Client: The target is histidine triad protein D from Streptococcus pneumoniae, possibly just one domain of it: MINAKIAEAEALLEKVTDSSIRQNAMETLTGLKSSLLLGTKDNNTISAEVDSLLALLKKSQPAPIQ

The starting nanobody, numbered sequentially along its chain, is: QVQLQESGGGLVQPGGSLRLSCAASGSSFSINLMGWYRQAPGKQREPVAISSFGGRADYAEPVKGRFTISRDNAQNKVYLQMNSLKPEDTAVYYCWLENIFNGRESWGQGTQVTVSS

Where does it sit?

Consultant: On a mostly helical surface that includes the target's E10, L13, E14, R22 and the stretch from Q23 to T40. Every structure and binding effect here comes from computation, not measurement.

Client: The first candidate is S52T+I100S. The binder's S52, in CDR2, rests on the target's T30, and I100, in CDR3, on M26 and T30.

Consultant: It scores level with the start, which remains the current lead. T52 still meets T30, while S100 only grazes the target. The pair could conceal opposing effects.

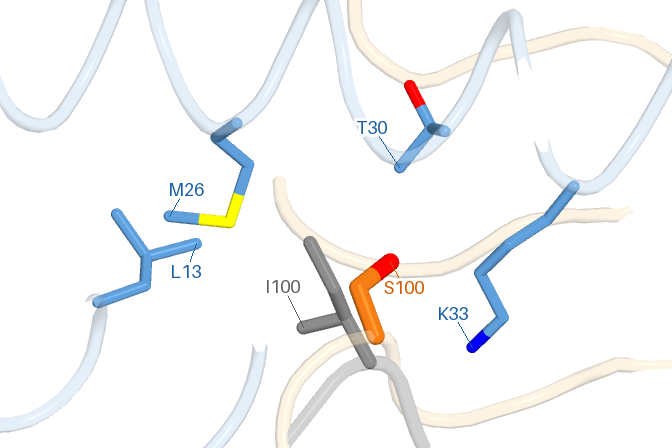
I100S beside target L13, M26, T30 and K33, with the old side chain gray, the new one orange and target residues blue. These views use one predicted model apiece and draw its polar contacts as dashes; a bond that most other predictions lack is treated as absent in the text.

Client: What about Y59V+G103T? Y59 in CDR2 skims the target's L38 and T40, and G103 in CDR3 has no steady contact.

Consultant: Predicted binding is about the same. Both new residues stay peripheral, and the binder's D58 trades its hydrogen bond to target S34 for one to T40.

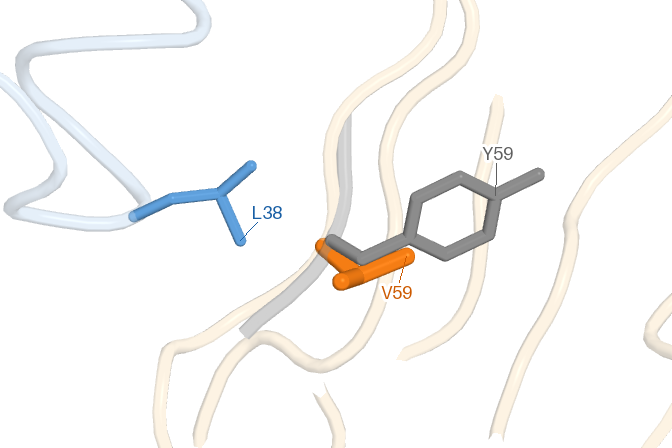
Y59V near target L38.

Client: And I100N, replacing the isoleucine against target M26 and T30?

Consultant: That is expected to hurt. No reliable pose emerges, so its contacts are unknown, but a polar amide plausibly suits the greasy methionine poorly.

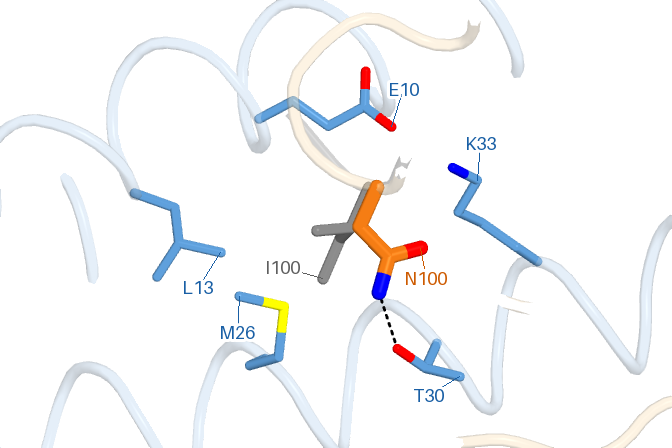
I100N with target E10, L13, M26, T30 and K33.

Client: How does S52T fare alone, where serine lies against target T30?

Consultant: It is predicted to boost binding and becomes the current lead. Threonine touches the same residue, perhaps more snugly with its extra methyl. This suggests that I100S offsets the gain in the first candidate.

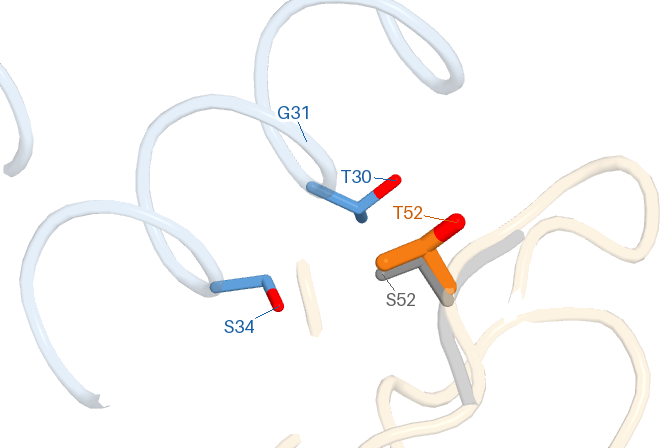
S52T with target T30, G31 and S34.

Client: Next is E98Q, in CDR3. The binder's E98 forms a salt bridge with target K33 but lies near the like-charged E10.

Consultant: It scores about even, so the current lead stands. Q98 hydrogen-bonds to K33, and losing the bridge may balance relief from repulsion.

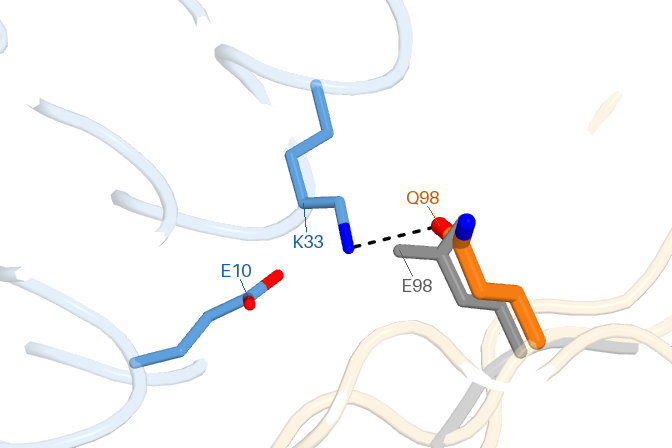
E98Q with target E10 and K33.

Client: What of F101Y? That CDR3 ring lies on the target's L13, E14 and R22.

Consultant: Little difference is predicted. Tyrosine keeps L13 and E14 but loses R22, and its hydroxyl brings no evident benefit.

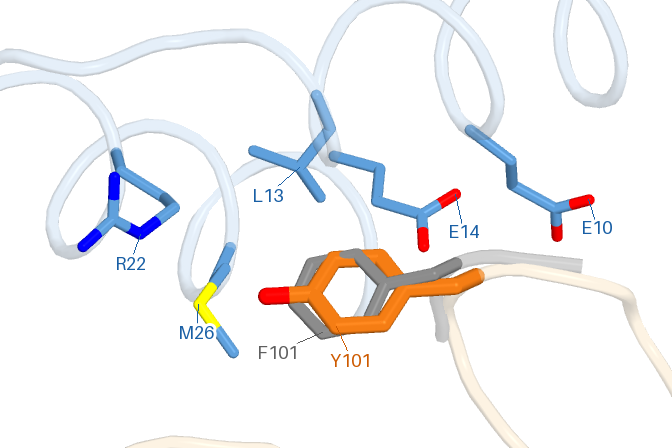
F101Y with target E10, L13, E14, R22 and M26.

Client: And I100V, shortening the side chain on target M26 and T30?

Consultant: Expected binding holds steady. Valine meets L29 and T30, while the binder's F101 reaches M26, so the patch apparently stays covered.

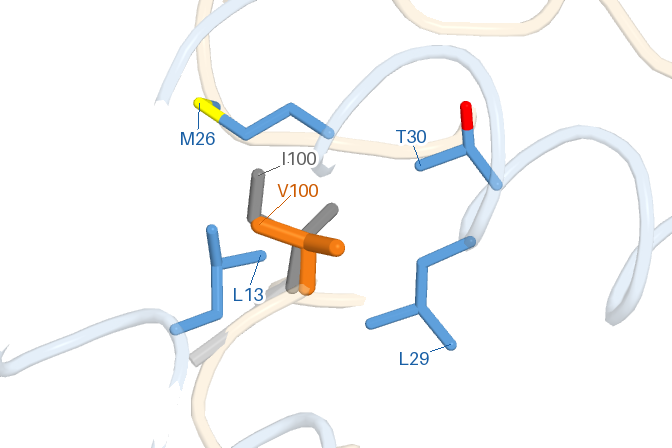
I100V with target L13, M26, L29 and T30.

Client: How about T52N, where threonine leans on target T30?

Consultant: It scores below the current lead. Asparagine touches T30 and G31 and hydrogen-bonds to the target's E27 backbone, so lost contacts don't explain the drop. The larger amide may fit awkwardly.

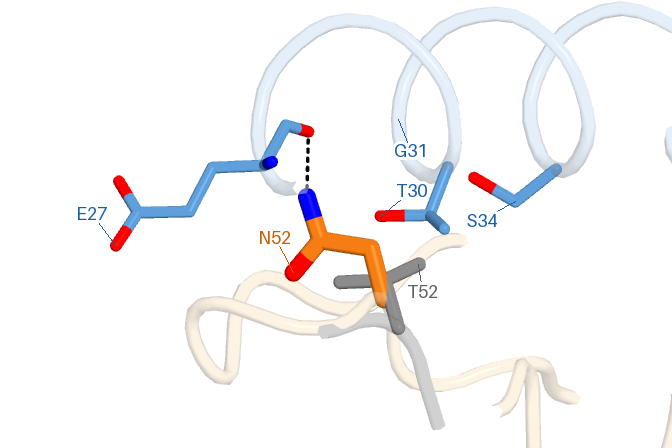
T52N with target E27, T30, G31 and S34.

Client: What does E98S do to the glutamate bridging target K33 near E10?

Consultant: It leaves predicted binding essentially unchanged. Serine hardly reaches K33, which suggests that the bridge offers little net benefit beside E10.

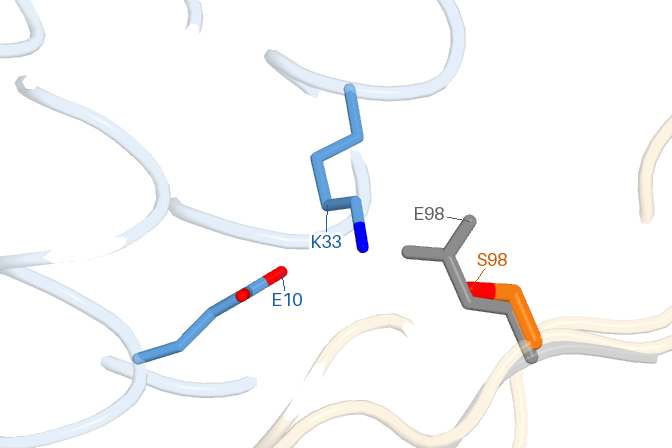
E98S with target E10 and K33.

Client: Then I31E+D58N. I31 in CDR1 has no steady contact, and D58 in CDR2 hydrogen-bonds to target S34.

Consultant: Together they are expected to help, and this becomes the current lead. E31 touches target M26, while N58 keeps S34 and adds L38, where a neutral amide may sit more comfortably than a charge. The target's E27 also gains hydrogen bonds from the binder's T52 and G54 backbone, and a salt bridge with R56. Neither change can be credited alone.

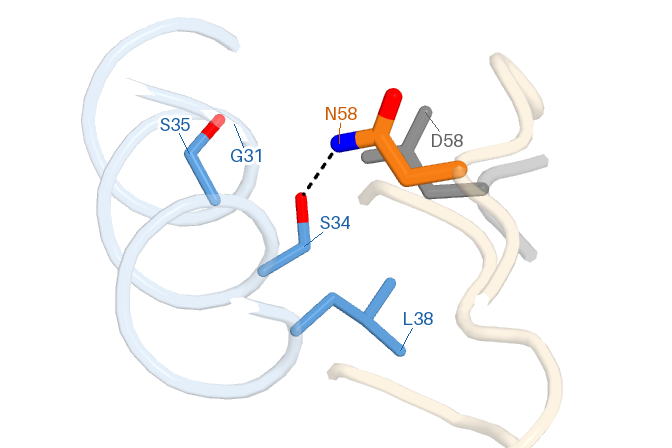
D58N with target G31, S34, S35 and L38.

Client: What about G54V in CDR2, where the glycine backbone bonds to target E27?

Consultant: That is predicted to diminish binding. The bond survives and valine adds packing against E27, so the cost may lie in loop strain, which the contacts can't show.

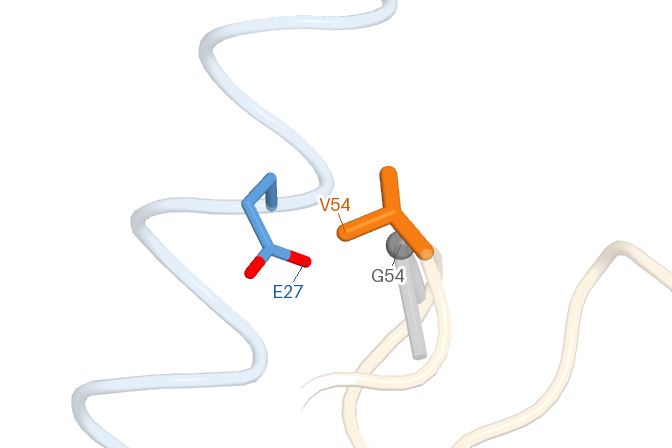
G54V beside target E27.

Client: And Y59G+F101K? Y59 brushes target L38 and T40, while F101 now covers L13, E14, R22 and M26.

Consultant: The pair scores about the same as the current lead, which stays. G59 remains marginal and K101 only grazes E14 and R22. The contacts don't explain why losing the ring's packing costs so little.

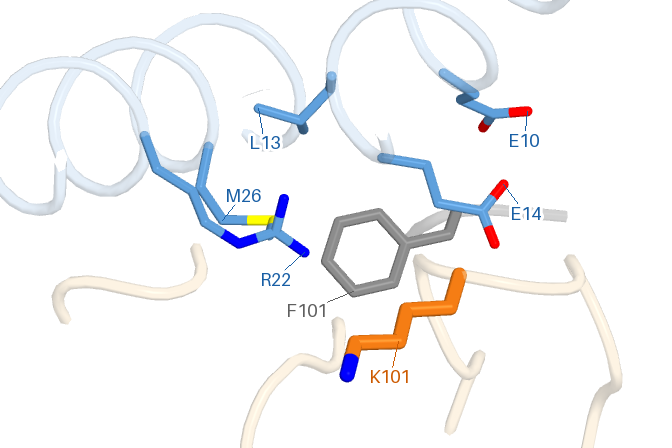
F101K with target E10, L13, E14, R22 and M26.

Client: How does I100V fare on this lead, with isoleucine still on target M26 and T30?

Consultant: Again, no real shift is predicted. Valine rests on M26 here, and either branched hydrophobic residue seems adequate.

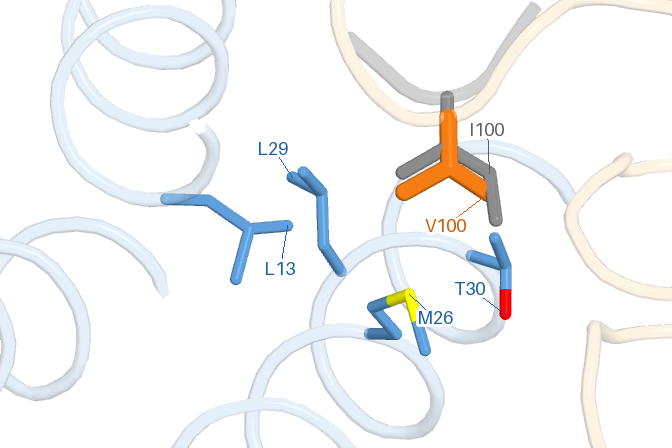
I100V with target L13, M26, L29 and T30.

Client: Now T52P. Threonine touches target T30 and hydrogen-bonds to E27.

Consultant: It is expected to hurt. Proline lies against T30 and G31 but cannot donate a hydrogen bond. The binder's G54 and R56 also lose their links to E27, suggesting a disturbed loop.

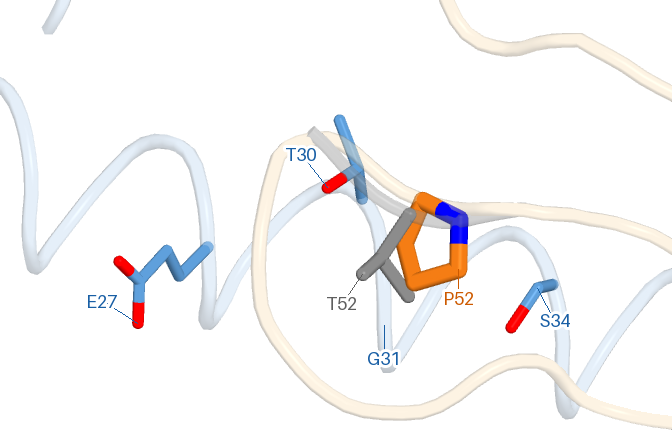
T52P with target E27, T30, G31 and S34.

Client: What about I50S+T52N? I50 in CDR2 sits on target S34, L37 and L38, and T52 engages E27 and T30.

Consultant: It scores far below the current lead. S50 hydrogen-bonds to S34 but gives up both leucines. N52 bonds to the E27 backbone, while G54 and R56 lose E27. Lost hydrophobic packing probably adds to the penalty seen with T52N alone, though I50S is never isolated.

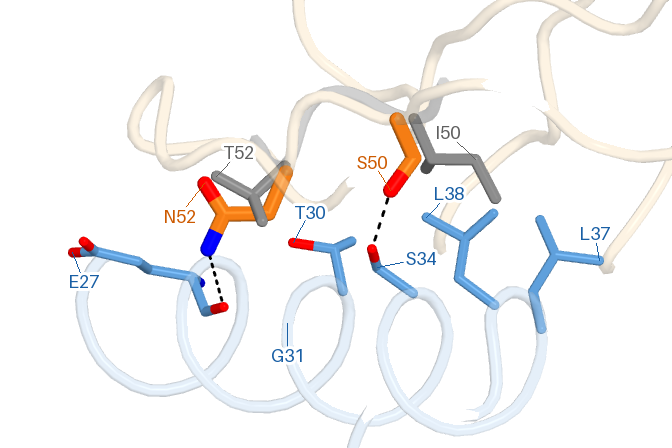
I50S+T52N with target E27, T30, G31, S34, L37 and L38.

Client: And E98Q on this lead, where glutamate still pairs with target K33 near E10?

Consultant: Here it is predicted to boost binding, and it becomes the current lead. Glutamine hydrogen-bonds to K33, presumably without repelling E10. The contacts don't reveal why the same change scores even earlier.

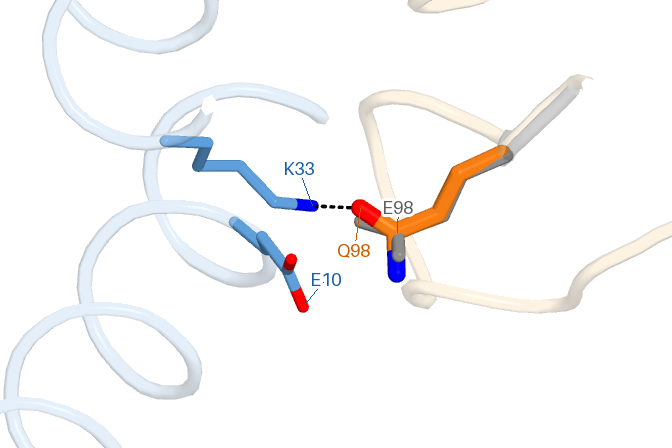
E98Q with target E10 and K33.

Client: What about G103N, where glycine just brushes target E10 and K33?

Consultant: It scores level, so it isn't kept. N103 hydrogen-bonds to both, and the binder's E31 gains a salt bridge with target R22. However, F101 loses R22 and M26, which may cancel those gains.

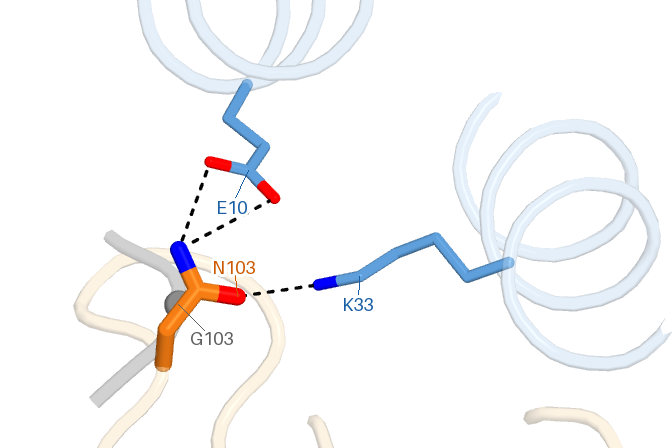
G103N with target E10 and K33.

Client: Which design comes out best overall?

Consultant: The one carrying I31E+S52T+D58N+E98Q. It scores far above the start, with a moderately confident predicted interface: QVQLQESGGGLVQPGGSLRLSCAASGSSFSENLMGWYRQAPGKQREPVAISTFGGRANYAEPVKGRFTISRDNAQNKVYLQMNSLKPEDTAVYYCWLQNIFNGRESWGQGTQVTVSS

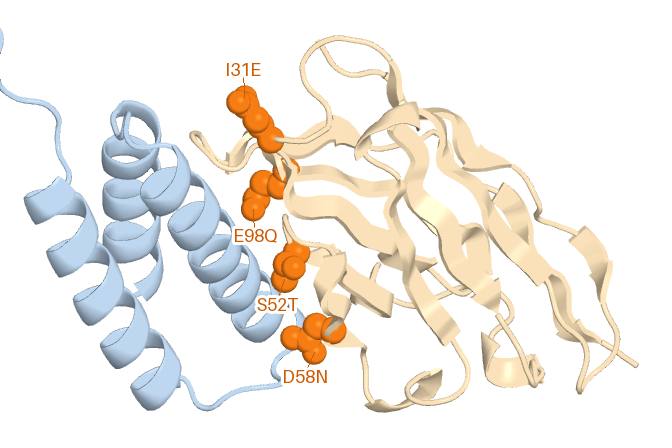
The final complex, with the target pale blue, the binder pale orange and side chains that differ from the start as orange spheres.

Client: So what does this target want from a binder?

Consultant: The predictions favor a compact CDR2 loop around the target's E27 and T30. That means threonine at binder position 52 and glycine at 54, with F53 packed along the helix and R56 pairing with E27, although those last two are never varied.

They also favor hydrophobic cover: I50 on the target's L37 and L38, flanked by the binder's P47 and W96, and isoleucine or valine at 100 near target M26. Neutral amides appear to suit the polar edges, with Q98 facing target K33 and N58 facing S34, S35 and T40. The benefit of N58 is seen only alongside E31, which has no steady contact in the final model. Positions 59, 101 and 103 appear tolerant.

The predictions argue against asparagine or proline at 52, valine at 54, asparagine at 100 and probably serine at 50. Extra hydrogen bonds alone are no assurance of better predicted binding.